# Mutating a nanobody against a bacterial DUF4160 domain-containing protein

Target sequence: MPTIAWFYGIAIRMYFKDHPPPHFEATYGEHEANIAIATGEVIDGRLPRTAARLVKQWTLAHQSELHSNWERARANIPLERIAGLDAD

Starting nanobody: QVQLVESGGGLVQPGGSLRLSCAASGFTFSDYALTWVRQAPGKGPEWIATISSGGTAYYADSTKGRFTISRDNAKNTLYLQMTSLKPEDTALYYCARDRRLSNYGLNYKYRGPGTQVTVSS

In silico complex, binder last:
């Protein structure tokens, strides 16, 4: 499962050929959650409050790139890296 | 042990409505996202809707605006309210639970046997 972004200790990953709704996995330490691209909210799993807020902020800023990667992942095409919150 | 049992299917005319239920047991219902999937004869499974553990609903384009997913955590029950039904909605509808969904589409480890919905004149 490729990592498509990393920021503030949070890894953003996306599985190939995954089920809808369009989503990605966020991990922070021992915590993991599936995040809906449409809302930036946790579908399943858990993140600490601060990590969840950062992930939502990042998701809403990069929705086009995330949807593009979702379509690439469903087509089994290599994913593209997305800038993290800590990038200029 | 995890159990999911659907009910509420049947024969309905085009334009009609049905409400499907999925009774859950064997796990802490409120901790999980829950999903409706349908499969028509001779076709692959089609995702319909997911409701997050927090209650946020997500819908496939094919059923958006016509179907409503909901959950009652007190009754350990998932619902699908279907309206404006069309012949192409004819399928076996089943509910599924997964904290970590399958990497290969809609092959859920924990799913019910399904309830048949038939939309025909």
């Amino acid at each position: 499962m490729p990592t498509i972004a990393w920021f503030y200790g949070i890894a953003i990953r996306m599985y190939f050929k995954d089920h809808p709704p369009p989503h990605f996995e966020a991990t922070y330490g021992e915590h993991e959650a599936n995040i809906a691209i449409a809302t930036g909210e946790v579908i399943d799993g858990r993140l600490p409050r601060t990590a969840a807020r950062l992930v939502k902020q990042w998701t809403l800023a990069h929705q086009s790139e995330l949807h593009s990667n979702w379509e690439r992942a469903r087509a089994n095409i290599p994913l593209e890296r997305i800038a993290g919150l800590d990038a200029d | 042990q995890v159990q999911l049992v659907e009910s509420g299917g049947g024969l309905v005319q085009p334009g009609g409505s049905l409400r499907l239920s999925c009774a859950a047991s064997g796990f802490t219902f409120s901790d999980y996202a829950l999903t409706w999937v349908r499969q028509a004869p001779g076709k692959g499974p089609e995702w319909i809707a997911t409701i997050s553990s927090g209650g946020t609903a997500y819908y496939a384009d094919s059923t958006k605006g016509r179907f409503t997913i909901s959950r009652d955590n007190a009754k350990n029950t998932l619902y699908l309210q279907m309206t404006s039904l069309k012949p192409e909605d004819t399928a076996l509808y089943y509910c599924a639970r997964d904290r970590r969904l399958s990497n290969y589409g809609l092959n859920y480890k924990y799913r019910g046997p399904g309830t048949q919905v038939t939309v025909s004149s």

The site spans two stretches of the target, Tyr15 to His23 and Ala36 to Gly45, mostly through loop residues. The nanobody meets them with its three binding loops (CDRs) and framework Trp47. Numbering runs sequentially along each chain.

All structures and outcomes here are computed predictions, not measurements. Each trial mutates the reference, meaning the best binder so far, and is compared with it.

## Trial 1: phenylalanine in place of Tyr32 and Tyr104, isoleucine in place of Tyr108

Problem: These tyrosines only graze the target, at Asp44, Lys17 and the His19–Pro20 pair respectively. Does replacing them matter?

Solution: Predicted affinity is lower. Phe104 meets target His19 and binder Arg100 gains a salt bridge to target Glu32, but Ile108 makes no lasting contact. The contacts leave the decline unexplained.

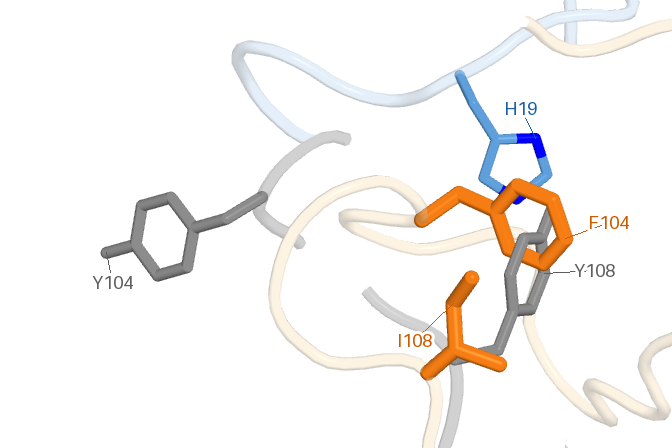
Phe104 and Ile108 (orange) with the old side chains overlaid (gray), near target His19 (blue). The close-ups each come from a single predicted structure, whose polar contacts are dashed; a bond that most other predictions lack is treated as absent in the text.

## Trial 2: glycine in place of Asp31, aspartate in place of Tyr58, lysine in place of Arg99

Problem: Tyr58 lies against target Pro21, Ala36 and Thr39, hydrogen-bonding to the last. Asp31 and Arg99 touch only lightly. What follows?

Solution: The variant is predicted to bind far worse, with no reliable pose. A short, charged aspartate probably cannot cover this largely nonpolar patch.

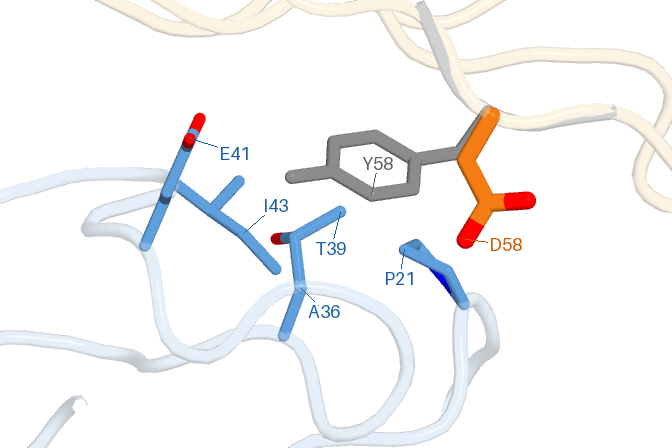
Asp58 overlaid on the reference pose, near target Pro21, Ala36 and Thr39.

## Trial 3: histidine in place of Ser52, threonine in place of Tyr58, asparagine in place of Arg99

Problem: Ser52 rests on target Ile43, Tyr58 covers target Pro21, and Arg99 brushes target Asn34 and Asp44. How does the variant fare?

Solution: It is expected to be a much weaker binder. Its pose is uncertain, and both ring loss and crowding at position 52 are plausible causes.

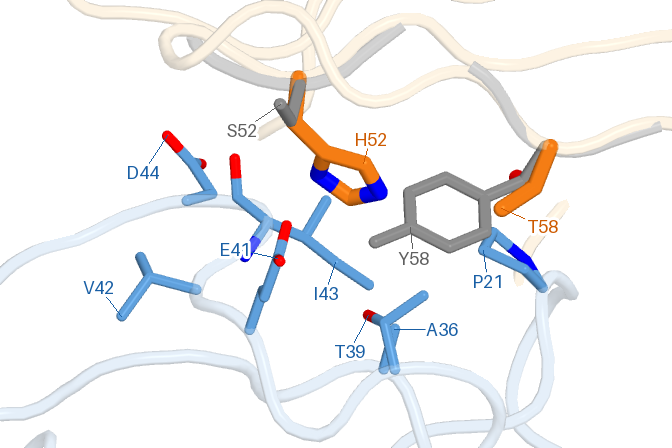
Thr58 and His52 overlaid on the reference pose, near target Pro21 and Ile43.

## Trial 4: lysine in place of Tyr32, alanine in place of Ser52, glycine in place of Ala57

Problem: Tyr32 skims target Asp44, Ser52 meets target Ile43, and Ala57 has no stable contact. What is the effect?

Solution: The mutations are expected to enhance affinity and enter the reference. Lys32 and Ala52 keep the same partners, while binder Asn107 gains a backbone hydrogen bond to target His19. Alanine may suit the nonpolar isoleucine, and lysine the nearby negative charge.

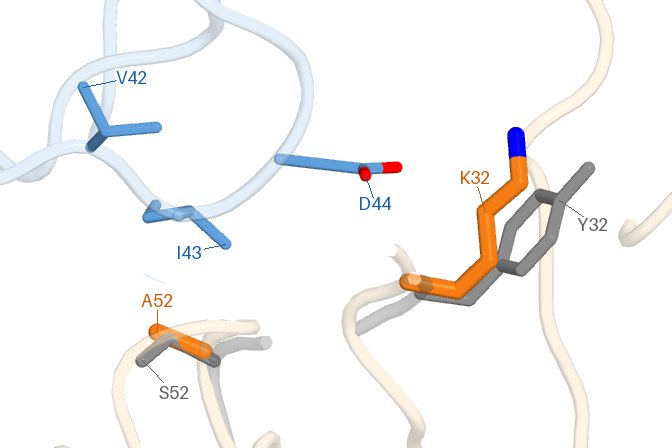
Ala52 and Lys32 beside target Ile43 and Asp44.

## Trial 5: tyrosine in place of Thr50, proline in place of Ala52, glycine in place of Asn107

Problem: The old residues contact target Pro21, Ile43 and His19 respectively. How does the interface respond?

Solution: Predicted affinity is far lower, and no dependable pose emerges. Tyrosine may be too bulky, or proline may distort CDR2.

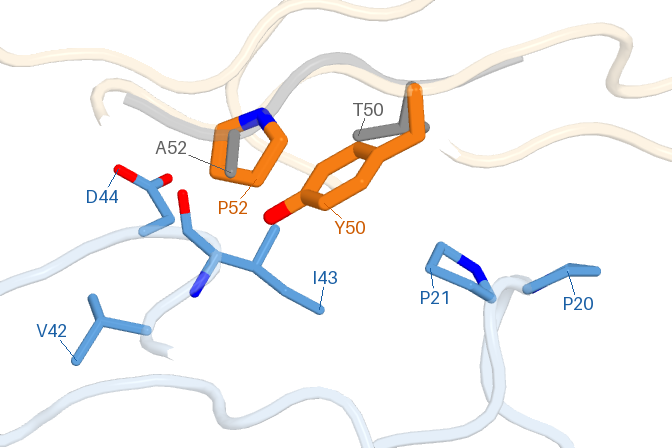
Tyr50 and Pro52 overlaid on the reference pose, near target Pro21 and Ile43.

## Trial 6: threonine in place of Ala52, proline in place of Tyr58, threonine in place of Asn103

Problem: Ala52 touches target Ile43, Tyr58 bonds to target Thr39, and Asn103 grazes target Lys17. What happens?

Solution: This design is predicted to bind much worse. The pose shifts, Thr52 takes over binder Thr56's hydrogen bond to target Glu41, and Pro58 reaches only target Pro21. Binder Ser53 loses its backbone bond to target Ile43, suggesting that CDR2 is displaced.

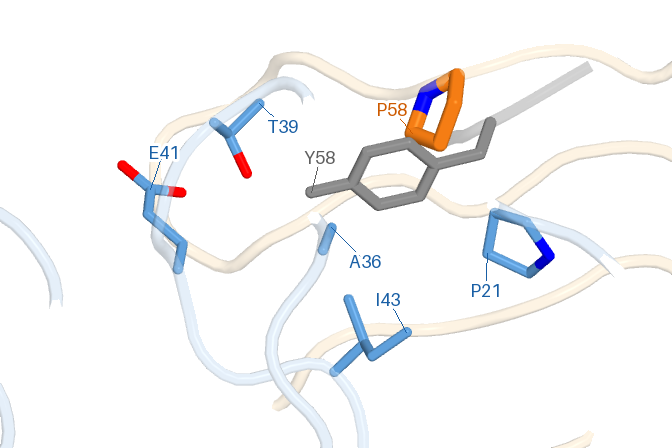
Pro58 with target Pro21, Ala36 and Thr39.

## Trial 7: phenylalanine in place of Ser53, aspartate in place of Arg99, histidine in place of Tyr108

Problem: Ser53 pairs backbones with target Ile43, while Arg99 and Tyr108 lean on target His19. Which way does the prediction move?

Solution: A weaker binder is expected. Phe53 keeps the pairing and adds contact with target Val42 and Asp44, and His108 hydrogen-bonds to target His19. However, Asp99 disengages and binder Asn107 loses its bond, perhaps outweighing several gains.

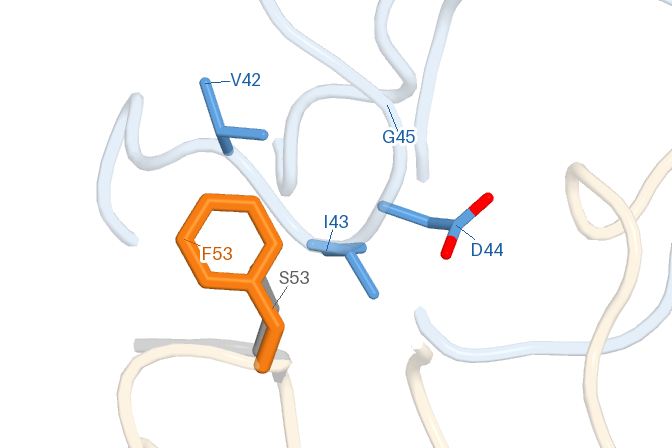
Phe53 beside target Val42, Ile43 and Asp44.

## Trial 8: isoleucine in place of Thr50, Thr56 and Tyr104

Problem: Thr50 sits against target Pro21, Thr56 hydrogen-bonds to target Glu41, and Tyr104 lacks a steady partner. What do three isoleucines do?

Solution: They are expected to reduce affinity. Ile50 additionally reaches target Ile43, but Ile56 touches target Glu41 without a hydroxyl to offer. Losing that bond, and binder Asn107's, may be responsible.

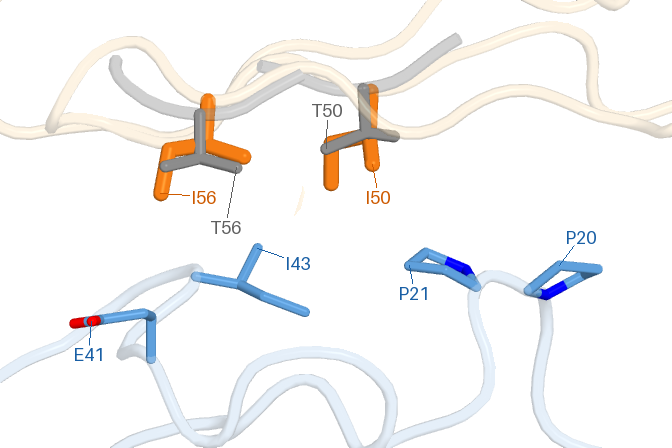
Ile50 and Ile56 with target Pro21, Glu41 and Ile43.

## Trial 9: tyrosine in place of Ala33 and Thr50, isoleucine in place of Ala52

Problem: Both alanines contact target Ile43, Ala33 also meets target Asp44, and Thr50 meets target Pro21. What comes of enlarging them?

Solution: The result is predicted to bind far worse and cannot be placed reliably. These positions probably lack room for so much bulk.

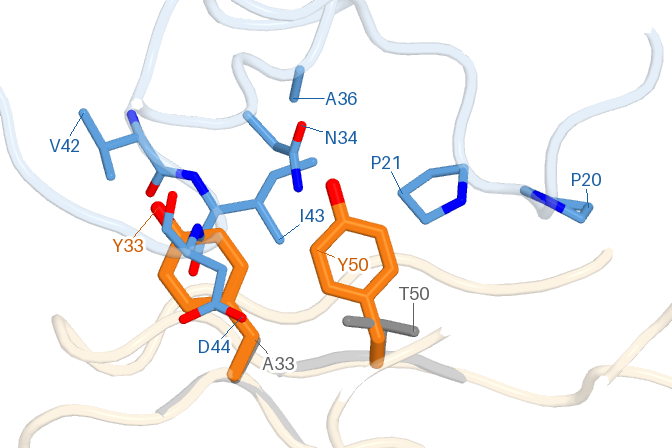
Tyr33 and Tyr50 overlaid on the reference pose, near target Pro21 and Ile43.

## Trial 10: glutamine in place of Ser53, tryptophan in place of Tyr58, asparagine in place of Asp98

Problem: Ser53 and Tyr58 hydrogen-bond to target Ile43 and Thr39 respectively, and Asp98 skims target Asp44. How do the replacements compare?

Solution: Predicted affinity is much lower. Gln53 and Asn98 add contacts, and Trp58 still covers target Pro21 and Ala36, but hydrogen bonds to target Thr39, Glu41 and His19 disappear. The larger ring may unsettle its neighbours.

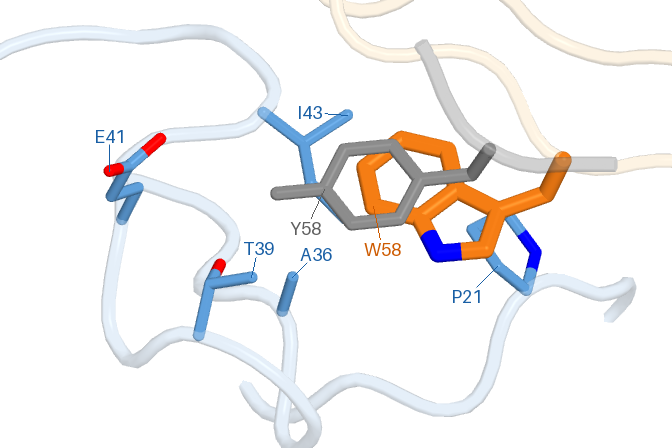
Trp58 with target Pro21, Ala36 and Thr39.

## Trial 11: histidine in place of Arg100, glycine in place of Leu101, glutamate in place of Asn107

Problem: Arg100 has no regular partner, Leu101 rests on target Tyr15, and Asn107's backbone bonds to target His19. What does this CDR3 change bring?

Solution: The variant is predicted to bind better and becomes the reference. His100 brushes target Glu25 and Asn34, while Gly101 and Glu107 make no persistent contact. The contacts do not explain the gain.

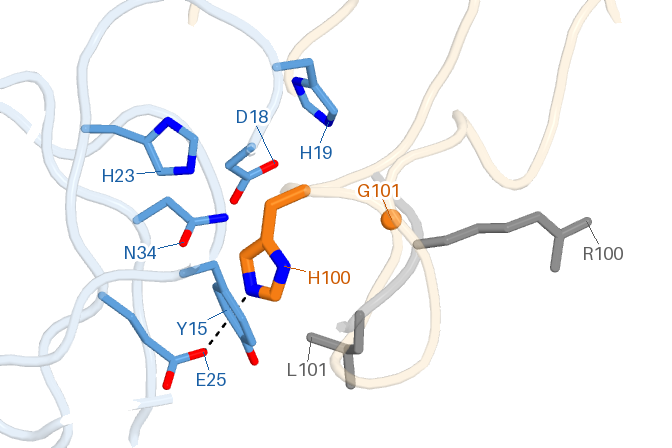
His100 and Gly101, with the old binder overlaid, near target Tyr15, Glu25 and Asn34.

## Trial 12: tyrosine in place of Thr56, phenylalanine in place of Arg99, valine in place of His100

Problem: Thr56 bonds to target Glu41, while Arg99 and His100 make glancing contacts around target Asn34. How do more hydrophobic residues fare?

Solution: They are expected to reduce affinity. In a shifted pose, Tyr56 meets target Thr39, Phe99 meets target Asp18 and His19, and binder Tyr108 loses its packing. The missing bond to target Glu41 may contribute.

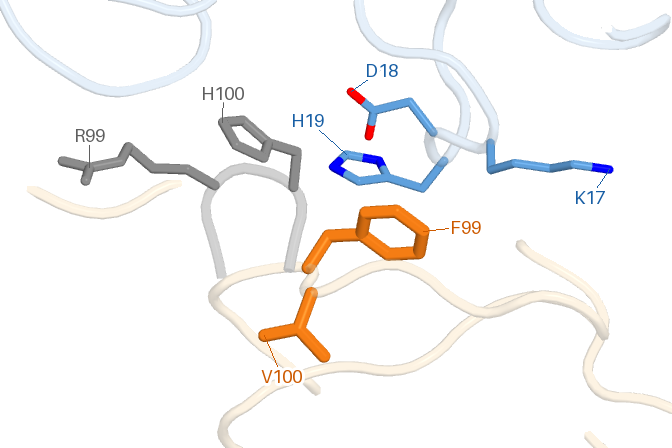
Phe99 and Val100, with the old binder overlaid, near target Asp18 and His19.

## Trial 13: glutamine in place of Tyr58, threonine in place of Arg99, serine in place of His100

Problem: Tyr58 spans target Pro21, Ala36 and Thr39, and the other two graze target Asn34. What about smaller polar residues?

Solution: A far weaker binder is expected. Gln58 retains only target Pro21, while Thr99 and Ser100 remain peripheral, pointing to the lost ring as the likeliest cause.

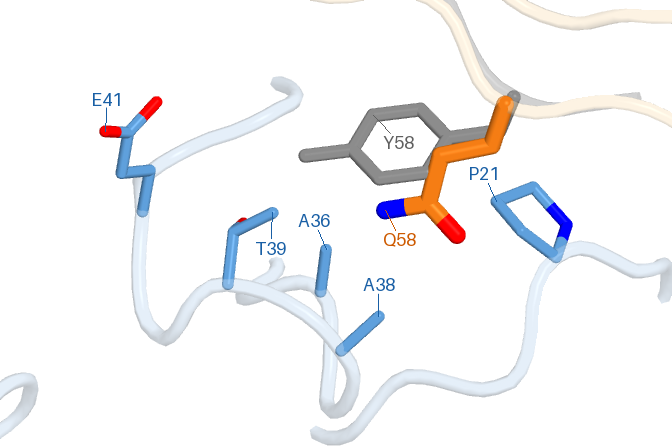
Gln58 with target Pro21, Ala36 and Thr39.

## Trial 14: asparagine in place of Ser53, glycine in place of Asp98, alanine in place of Gly105

Problem: Ser53 bonds to target Ile43's backbone, Asp98 skims target His19 and Asp44, and Gly105 has no steady contact. What results?

Solution: Predicted affinity is higher, so all three mutations carry forward. Asn53 keeps the backbone pairing and bonds to target Gly45, Ala105 meets target Lys17, and binder Ala33 gains a backbone bond to target Asp44. Removing Asp98 may also ease charge repulsion, though no mutation is tested alone.

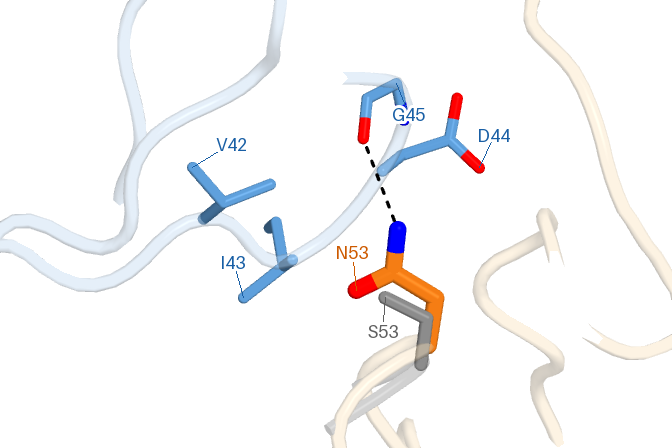
Asn53 beside target Ile43, Asp44 and Gly45.

## Trial 15: leucine in place of Thr50 and Asn53, glutamate in place of Ala105

Problem: Thr50 contacts target Pro21, Asn53 bonds to target Ile43 and Gly45, and Ala105 touches target Lys17. What changes?

Solution: This variant is predicted to bind worse. Both leucines add packing, but Glu105 disengages and hydrogen bonds to target Gly45 and Asp44 vanish. The extra packing apparently does not compensate.

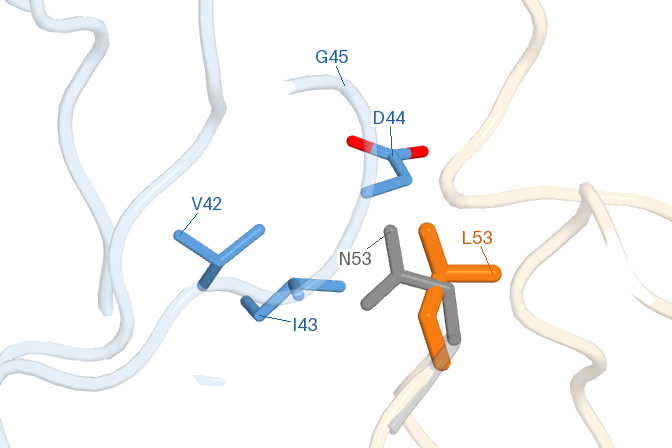
Leu53 beside target Ile43, Asp44 and Gly45.

## Trial 16: phenylalanine in place of Ala52, asparagine in place of Tyr58, leucine in place of Glu107

Problem: Ala52 and Tyr58 now share target Ile43, and Glu107's backbone bonds to target His19. Does it matter where the ring sits?

Solution: Predicted affinity is far lower, with no trustworthy pose. Phe52 may crowd the interface while Asn58 leaves a gap.

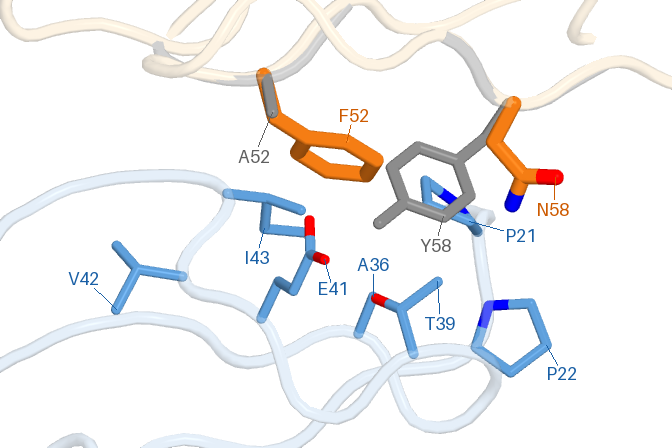
Asn58 and Phe52 overlaid on the reference pose, near target Pro21 and Ile43.

## Trial 17: tyrosine in place of Lys32, lysine in place of Asn53, arginine in place of Asn103

Problem: Lys32 brushes target Asp44, Asn53 bonds to target Ile43 and Gly45, and Asn103 has no lasting partner. What does rearranging charge do?

Solution: The set is expected to reduce affinity. Arg103 reaches target Tyr15, and Lys53 preserves both bonds but approaches target Arg46, which may repel it. Binder Ala33 also loses its backbone bond.

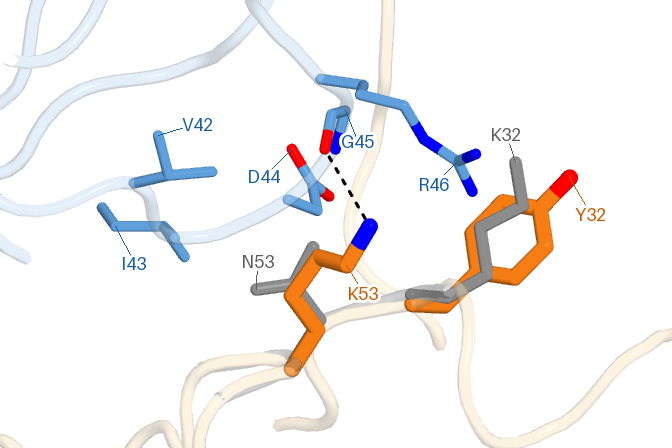
Lys53 and Tyr32 with target Asp44, Gly45 and Arg46.

## Trial 18: threonine in place of Asn53 and Leu106, tyrosine in place of Ala105

Problem: Asn53 bonds to target Ile43 and Gly45, Leu106 bonds to target His19, and Ala105 meets target Lys17. How does this combination compare?

Solution: Predicted affinity is about the same, and the reference stays. Thr53 bonds twice to target Ile43, Tyr105 still meets target Lys17, and Thr106 touches only lightly. Gains and losses may cancel.

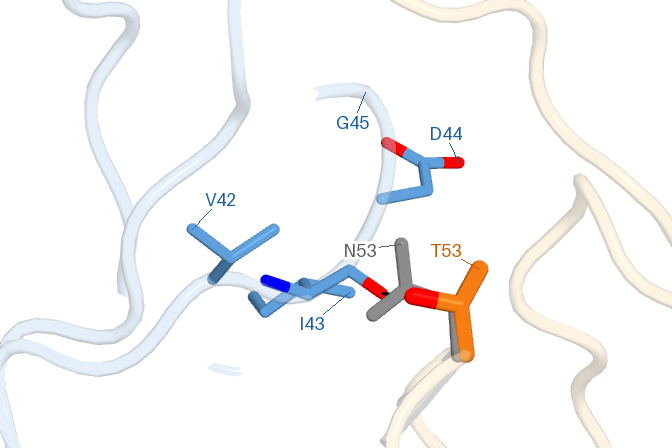
Thr53 beside target Ile43 and Asp44.

## Trial 19: tyrosine in place of Ala33, tryptophan in place of Thr50, histidine in place of Leu106

Problem: The backbones of Ala33 and Leu106 bond to target Asp44 and His19 respectively, and Thr50 adjoins target Pro21. What do three rings do?

Solution: The design is expected to be a much weaker binder, and its pose is unresolved. Crowding at positions 33 and 50 is a likely reason.

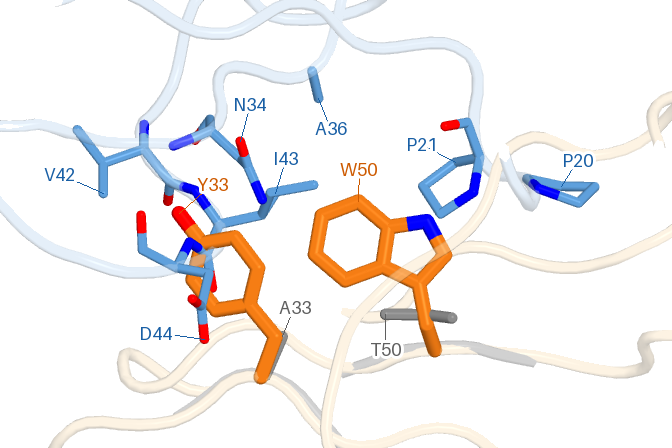
Tyr33 and Trp50 overlaid on the reference pose, near target Pro21 and Asp44.

## The final design

The best design comes from trial 14 and includes the mutations of trials 4 and 11. It is predicted to bind far better than the start, with a confidently modelled interface.

Final sequence: QVQLVESGGGLVQPGGSLRLSCAASGFTFSDKALTWVRQAPGKGPEWIATIANGGTGYYADSTKGRFTISRDNAKNTLYLQMTSLKPEDTALYYCARGRHGSNYALEYKYRGPGTQVTVSS

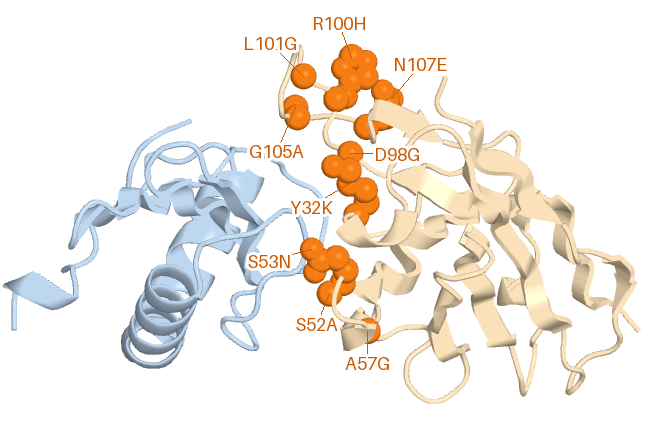
The final complex, with the target pale blue, the binder pale orange and side chains differing from the start as orange spheres.

## What this target wants from a binder

The predictions favor tyrosine at binder position 58, its ring covering target Pro21, Ala36 and Ile43, with a hydrogen bond to target Thr39. Every variant replacing it is predicted to bind far worse, although each carries other mutations too.

Nearby, they favor small side chains at binder Ala33, Thr50 and Ala52, threonine at 56 to bond with target Glu41, and a compact, neutral polar residue at 53, whose backbone pairs with target Ile43. Binder Trp47 covers target Pro20 and Pro21. CDR3 appears more adaptable, finishing with Arg99 salt-bridged to target Asp18, Ala105 against target Lys17, and residues 106 to 108 around target His19.

The predictions argue against rings at binder positions 33, 50 and 52, hydrophobic replacements at 53 and 56, and positive charge near target Arg46.